Engineer: The target is 50S ribosomal protein L35Ae from Nitrososphaerota: MLRGFISSKRYKTSGKNKAVREYIVSFPGIDSVDKARLLIGKHVEYRDGDLKIKGSIIATHGVRGKVRVRFRKGLPGELDPTKVFLQLNGDLIRSLQLETPSS

The starting binder is a nanobody, numbered sequentially: EVQLVESGGGLVQPGGSLRLSCAASGFTGRIEFMGWFRQAPGQEREFVALINWSNGGTDYEDSAKGRFTISRDNAKNTVYLQMNSLKPEDTGVYFCAAFISDYSDGEADFYWGQGTQVTVSS

A model of the two together, with the target as the first chain:
């Protein structure tokens, strides 16, 4: 389980409602475009208390490993930016090189 | 450039205590959060604790609750982790992390220290 941090709200290309459900998210350990690209298509969930809002990673953002996330619903105005969660599997962990060598 | 300098790691016996500190410097923006992550050999980097820089709010991974306390000194741009009742499973490299927004675009990015080793062994 990887915890994501909302870096910014994605504002519009044209100033309209599309940005309401889109956010720029940074995941610890995901620090390059190559790693971020492996996350495209993965599902995430905003979780704050009983509130759960599902979303997906739809694109990379910038060169430091950030991603653009589109949620099924707009997040609350007073959101906790530390509460985005991505489930990892073993193949993804190895591809992202998130584990240190055991020695 | 942004620098995070950790200190306070070491070797302790089970049940012992350590206090980690991490000072941030060289940034041209605002600290949003600081916190601690740890990584054991062969494992992924794991969230341990964070503190909201503006309001002091804290959050902990379940295994740290009741044993670890995160705190800050805003004037020194320094975060602390008091670790009590240490267990062998707490062994790993502890990384300071800072989530710092840039003045120019308002986007926040992670910055990491080089890590400090914590070893809990009898």

Analyst: Every structure and outcome here is a computed prediction, not a lab measurement.

Engineer: The first round swaps binder F33, which rests on target P81 and T82, and binder D59, salt-bridged to target R3 and K83. Is binding worse or better with F33M and D59G?

Analyst: Predicted to be far worse, with no reliable placement on the target. Losing the ring or the charge could be responsible. The starting design remains the template, our best so far.

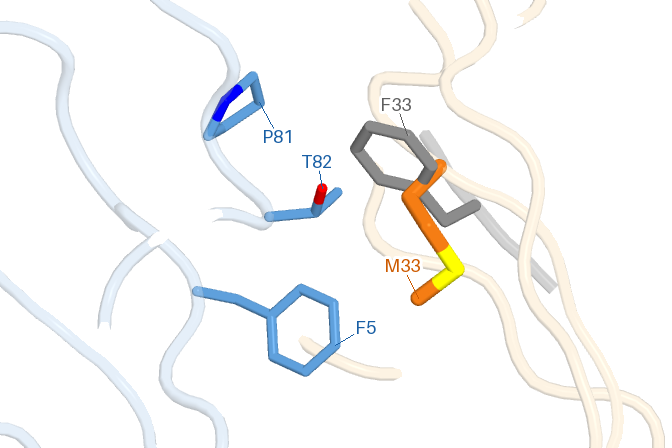
Binder F33M is shown near target F5, P81 and T82, with the old side chain gray, the new one orange and target residues blue. In every panel, a dashed line is a polar contact in that particular model; some don't hold up in repeat predictions, and the text doesn't count them.

Engineer: Binder F99, in CDR3, lies against target F5, I6, S7 and S26. Does F99Y loosen the hold?

Analyst: Yes, the predicted hold is greatly reduced, and no clear binding mode emerges. The added hydroxyl may not fit with the loop as it stands.

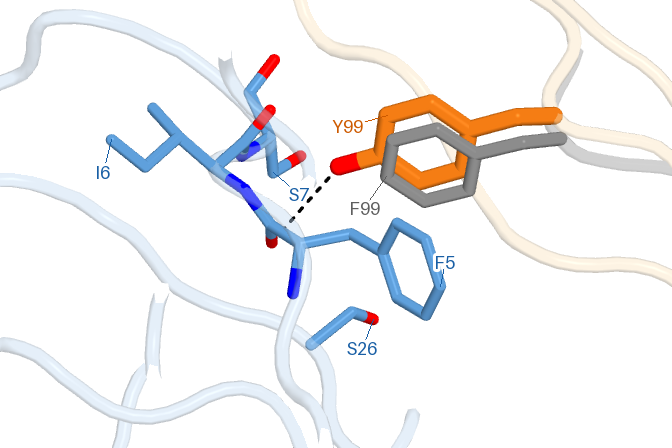
Binder F99Y is shown with target F5, I6, S7 and S26.

Engineer: Binder F33 touches target P81 and T82, while binder F110 covers target F5, S26 and P28. What happens with F33P and F110Y?

Analyst: Predicted binding drops sharply, leaving the pose uncertain. Proline might distort CDR1, or the hydroxyl might be buried without a partner.

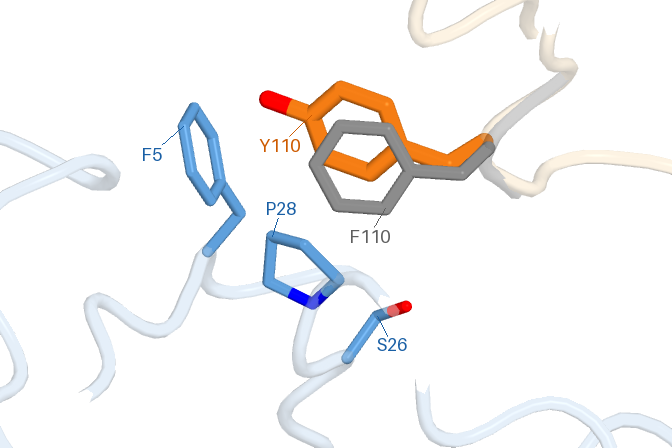
Binder F110Y is laid onto the earlier pose beside target F5, S26 and P28.

Engineer: The next round pairs F33D, at that same ring, with A108G, where the binder's backbone hydrogen-bonds to target S7. Is that likely to hurt?

Analyst: Yes, badly, in the prediction, which finds no convincing complex. Aspartate may suit the target's nonpolar P81 poorly, and glycine may make the loop too flexible.

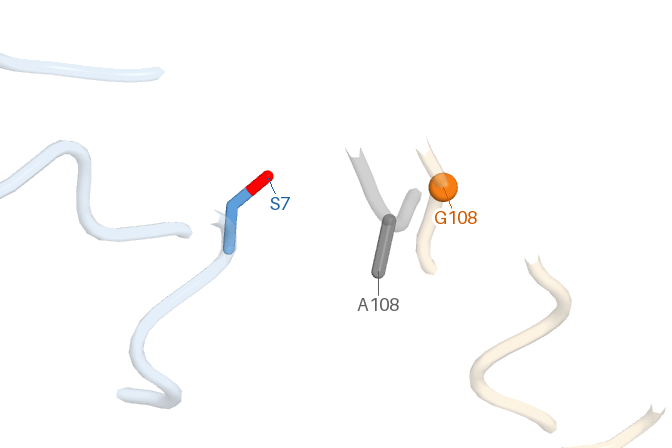
Binder A108G is laid onto the earlier pose beside target S7.

Engineer: Binder E107 hydrogen-bonds to target H61 and pairs with target K66. Is binding worse or better with E107L plus F110L, which replaces the ring over target F5, S26 and P28?

Analyst: Far worse as modelled, with no settled pose. Leucine cannot replace glutamate's polar bonds, though this round alone cannot assign blame.

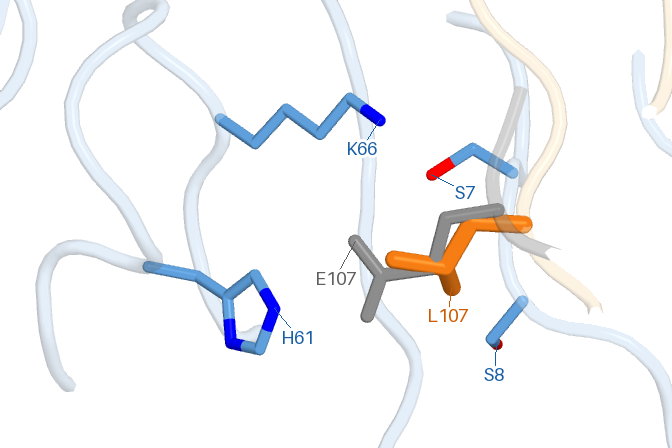
Binder E107L is shown with target S7, S8, H61 and K66.

Engineer: Does F110L alone, replacing that same ring, reduce the hold?

Analyst: No, the predicted hold is about the same. Leucine keeps target F5 and P28 and loses S26, so the ring seems dispensable. That points to E107L, or the combination, in the previous round. The template stays.

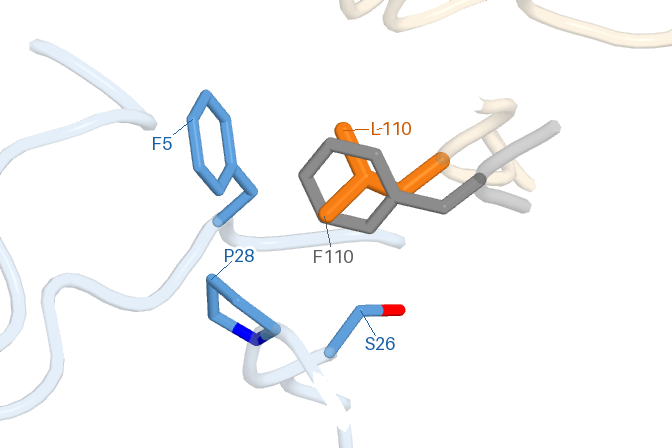
Binder F110L is shown with target F5, S26 and P28.

Engineer: Binder D109 forms salt bridges with target R64 and K66, and binder F99 meets target F5 through S7 and S26. What happens with F99I and D109L?

Analyst: Binding is expected to fall steeply, and the placement is unreliable. Leucine removes a charge facing a basic patch, and branched isoleucine may fill the ring's space poorly.

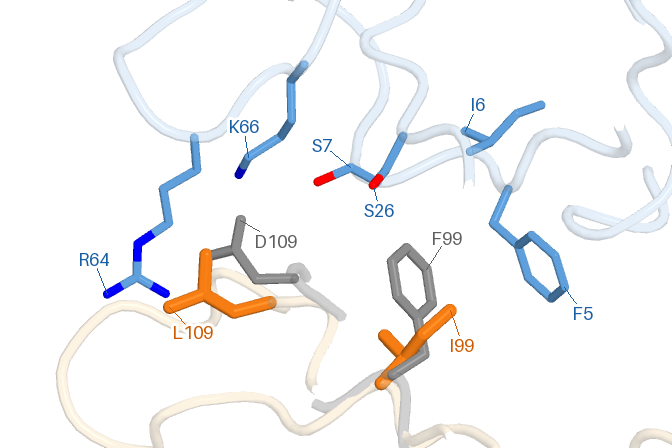
Binder F99I and D109L are laid onto the earlier pose near target F5, S7, R64 and K66.

Engineer: Binder Y111 only grazes target R64. Is Y111G likely to hurt when paired with F99Y, at the ring beside target F5 through S7 and S26?

Analyst: No, the pair is predicted to help and becomes the template. The binder shifts, and its Y99 touches target F5 while hydrogen-bonding to the backbone of F5, I6 and S7. In the framework, binder E44 gains target M1 and L2, while binder Q39 and A40 lose contacts around target L98 and T100. Since F99Y alone fares badly, glycine may let the loop rearrange so the hydroxyl finds partners.

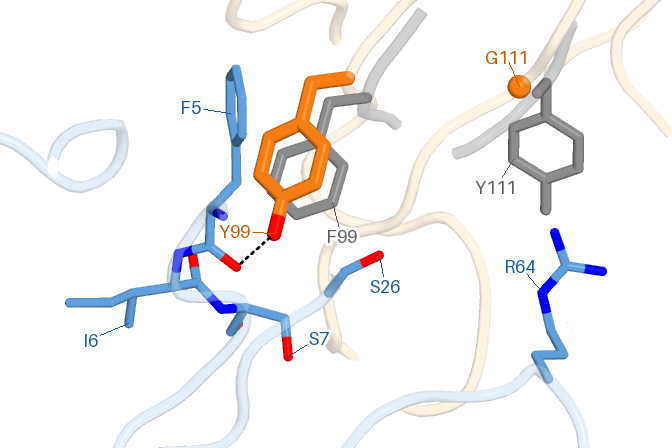
Binder F99Y and Y111G are shown with target F5, I6, S7, S26 and R64.

Engineer: Binder F33 now touches target F5, P81 and T82. Binder F110 meets target F5, S26 and P28, and its backbone bonds to target R64. Is binding worse or better with F33Y and F110L?

Analyst: Better, by prediction, and both join the template. Binder Y33 keeps target P81 and T82, and binder L110 keeps target F5. Binder Y99 gains target P81 but loses its bond to S7, while binder Y103 leaves target R64 and binder E107 loses its bond to target H61. The packing may settle more comfortably, but neither swap can be credited alone.

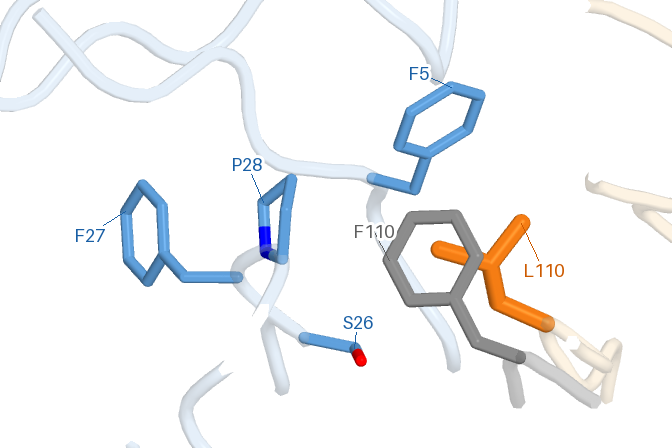
Binder F110L is shown with target F5, S26, F27 and P28.

Engineer: Binder L50, in CDR2, sits against target F5 and T82, and binder L110 shares that F5. Do L50Y and L110M weaken the hold?

Analyst: Yes, the modelled hold is much weaker, with no dependable pose. Tyrosine may be too bulky here, though methionine could contribute.

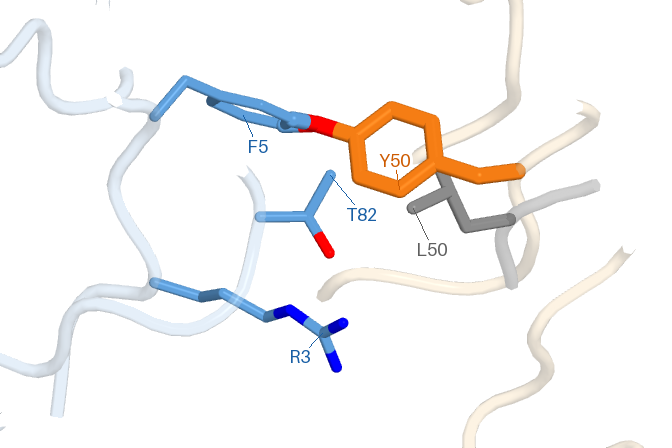
Binder L50Y is shown with target R3, F5 and T82.

Engineer: Binder Y99 touches target F5 and P81 and bonds to the backbone of I6. Binder A108 pairs backbones with target S7. What happens with Y99N and A108G?

Analyst: Computed binding goes far down, and no clear complex forms. Asparagine is probably too short to replace tyrosine, and glycine may loosen the backbone pairing.

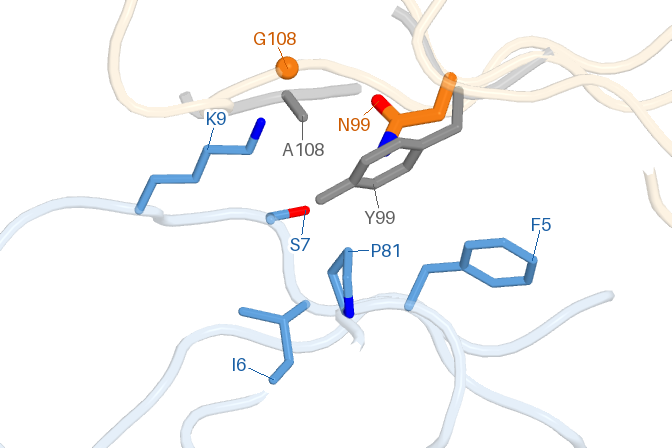
Binder Y99N and A108G are laid onto the earlier pose near target F5, I6, S7 and P81.

Engineer: Binder D59 pairs with target R3, while binder D105 has no consistent partner. Are D59Q and D105K likely to hurt?

Analyst: Yes, the predicted damage is large, and the pose is unresolved. Glutamine gives up the salt bridge, and lysine may be repelled by this basic surface.

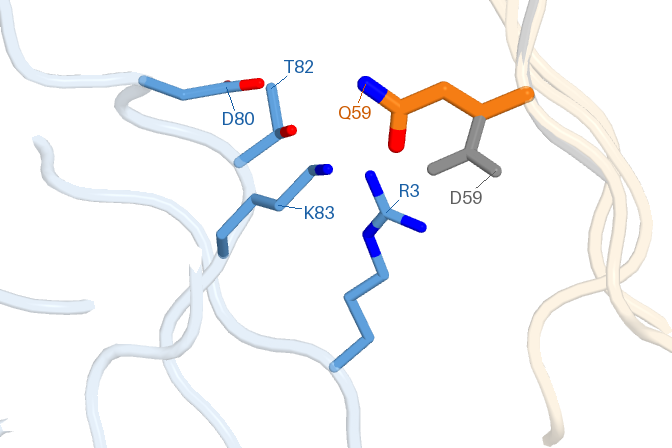
Binder D59Q is laid onto the earlier pose near target R3, D80, T82 and K83.

Engineer: Binder G106 makes no lasting contact, and binder L110 touches target F5. Is binding worse or better with G106R and L110F?

Analyst: Predicted to be worse. Binder R106 pairs backbones with target K9 and binder F110 keeps target F5, but binder L50 loses that F5 contact. The ring may displace its neighbour, or arginine may sit poorly near the target's positive K9 and R10.

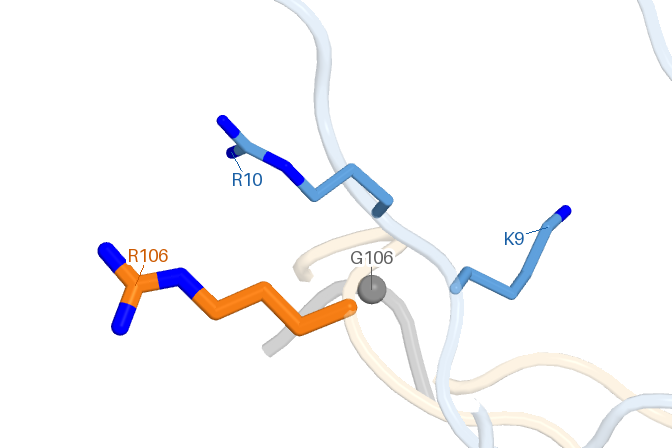
Binder G106R is shown with target K9 and R10.

Engineer: Binder A108 bonds to the backbone of target S7, and binder D109 pairs with target K66. Do A108L and D109Q reduce the hold?

Analyst: Yes, the expected hold is far weaker, without a trustworthy placement. Crowding beside the backbone bond or loss of the charge could explain it.

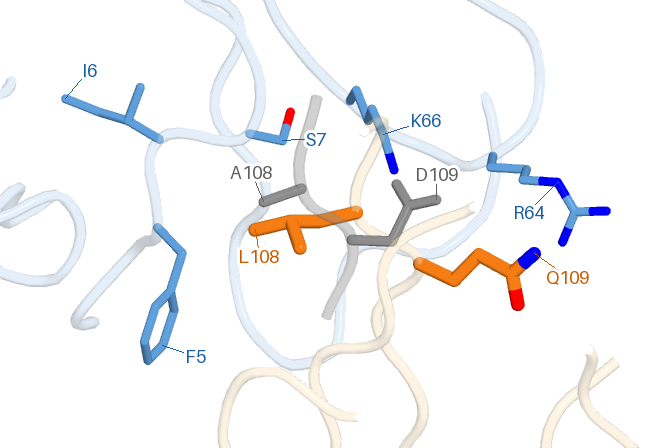
Binder A108L and D109Q are shown with target S7, R64 and K66.

Engineer: Binder L50 rests on target F5 and T82. What happens with L50I alone?

Analyst: Predicted binding falls a long way. Isoleucine touches the same residues, so the contacts don't explain it. Branching nearer the backbone might spoil the fit.

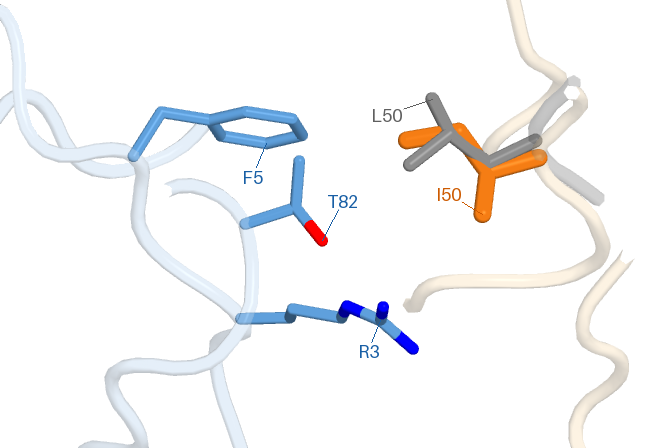
Binder L50I is shown with target R3, F5 and T82.

Engineer: Binder Y99 engages target F5, I6 and P81, while binder S101 has no regular contact. Are Y99W and S101W likely to hurt?

Analyst: Yes, severely in the prediction, with no firm pose. Tryptophan lacks tyrosine's hydroxyl, and either large ring may crowd the loop.

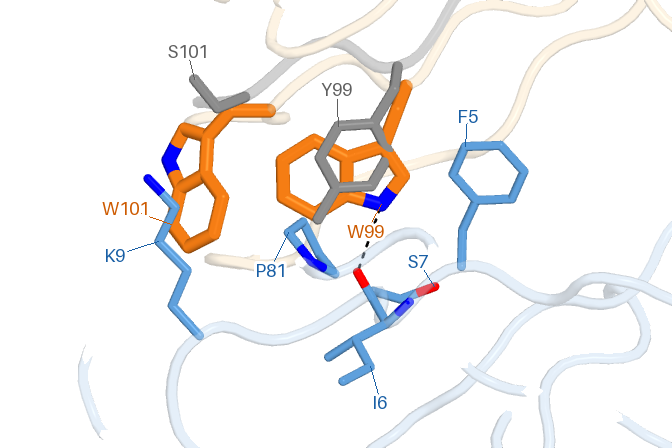
Binder Y99W and S101W are shown with target F5, I6, K9 and P81.

Engineer: Binder G106 still lacks a stable partner. Is binding worse or better with G106Q?

Analyst: Better as modelled, making this the template. Binder Q106 forms backbone-to-backbone hydrogen bonds with target K9 and R10, and binder D105 gains a salt bridge to that K9. Glutamine may steady the loop by being less flexible than glycine, without adding arginine's charge.

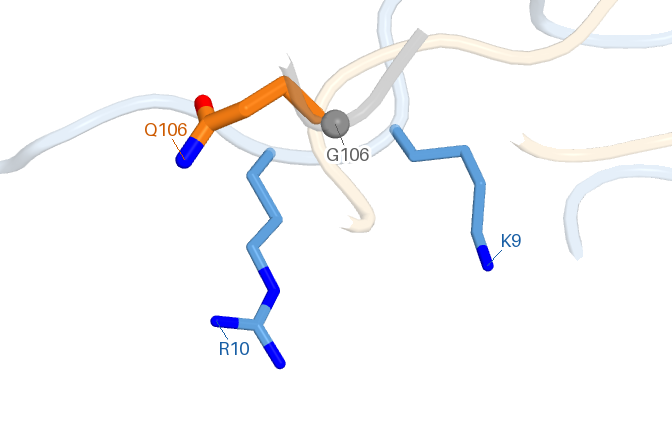
Binder G106Q is shown with target K9 and R10.

Engineer: Binder E32 forms a salt bridge with target K9. Binder A108 touches that lysine and bonds to target S7. Do E32L and A108E loosen the hold?

Analyst: Yes, the predicted hold is reduced. Binder L32 finds no steady partner, and binder E108 keeps target S7 but loses K9. The binder also loses its D105 salt bridge and its Q106 bond to target R10. The network around target K9 seems to unravel, through either swap or both.

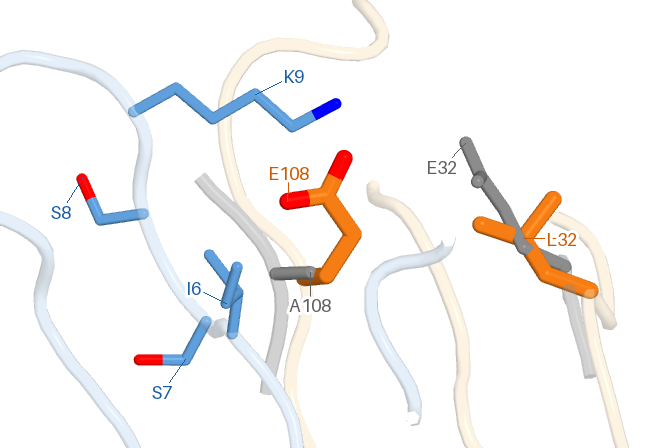
Binder A108E and E32L are shown with target I6, S7, S8 and K9.

Engineer: Binder Y99 now meets target F5, I6, K9 and P81, and binder A108 meets target S7 and K9. What happens with Y99Q and A108P?

Analyst: Binding is predicted to drop heavily, with no credible pose. Glutamine removes the aromatic surface, and proline lacks the amide hydrogen that backbone pairing may need.

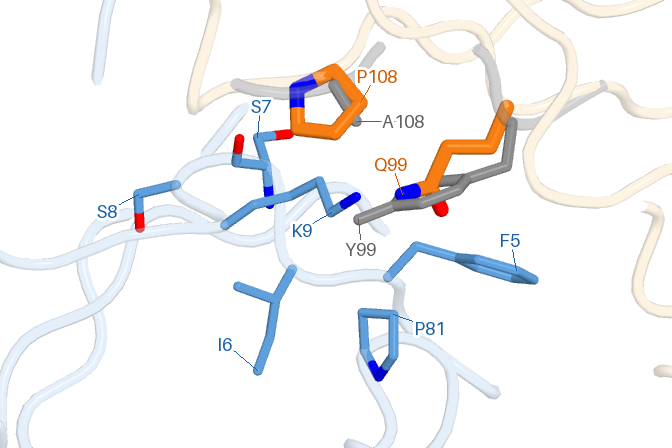
Binder Y99Q and A108P are laid onto the earlier pose near target F5, I6, S7, K9 and P81.

Engineer: Which design is best overall?

Analyst: The template carrying F33Y, F99Y, G106Q, F110L and Y111G. It is predicted to bind far better than the start, with a confidently modelled interface: EVQLVESGGGLVQPGGSLRLSCAASGFTGRIEYMGWFRQAPGQEREFVALINWSNGGTDYEDSAKGRFTISRDNAKNTVYLQMNSLKPEDTGVYFCAAYISDYSDQEADLGWGQGTQVTVSS

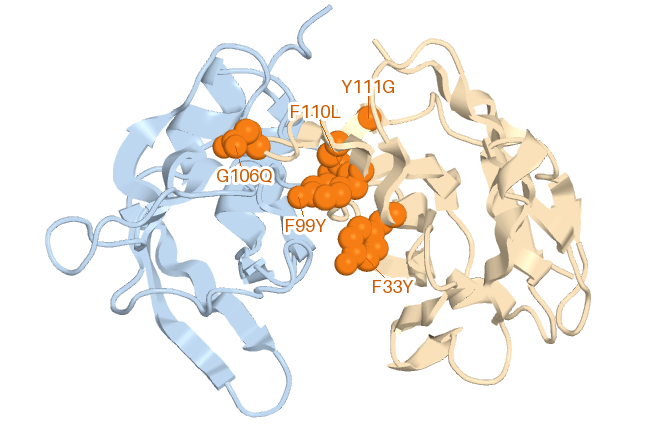
The final complex shows the target in pale blue, the binder in pale orange and the changed side chains as orange spheres.

Engineer: What does this target want from a binder?

Analyst: The predictions favor nonpolar cover for target F5, supplied by binder F37, L50, Y99 and L110, with binder F37 and W112 on target P28 and an aromatic binder residue 33 beside target T82. On the binder, position 50 prefers leucine even over isoleucine, while 110 accepts leucine or phenylalanine. Tyrosine at 99 adds bonding to the target's backbone, but is favored only alongside glycine at 111.

Around that core, they favor acids facing the target's positive charges: binder D59 for target R3, binder E32 and D105 for target K9, and binder D109 for target K66. They also favor CDR3 pairing backbones with target S7, K9 and R10, through a small alanine at binder 108 and a neutral glutamine at 106.

They argue against removing those acids, adding positive charge, losing the rings at binder 33 and 99, or putting glycine, proline or bulk at 108. Most of those warnings come from paired swaps, so the cost of each alone remains uncertain.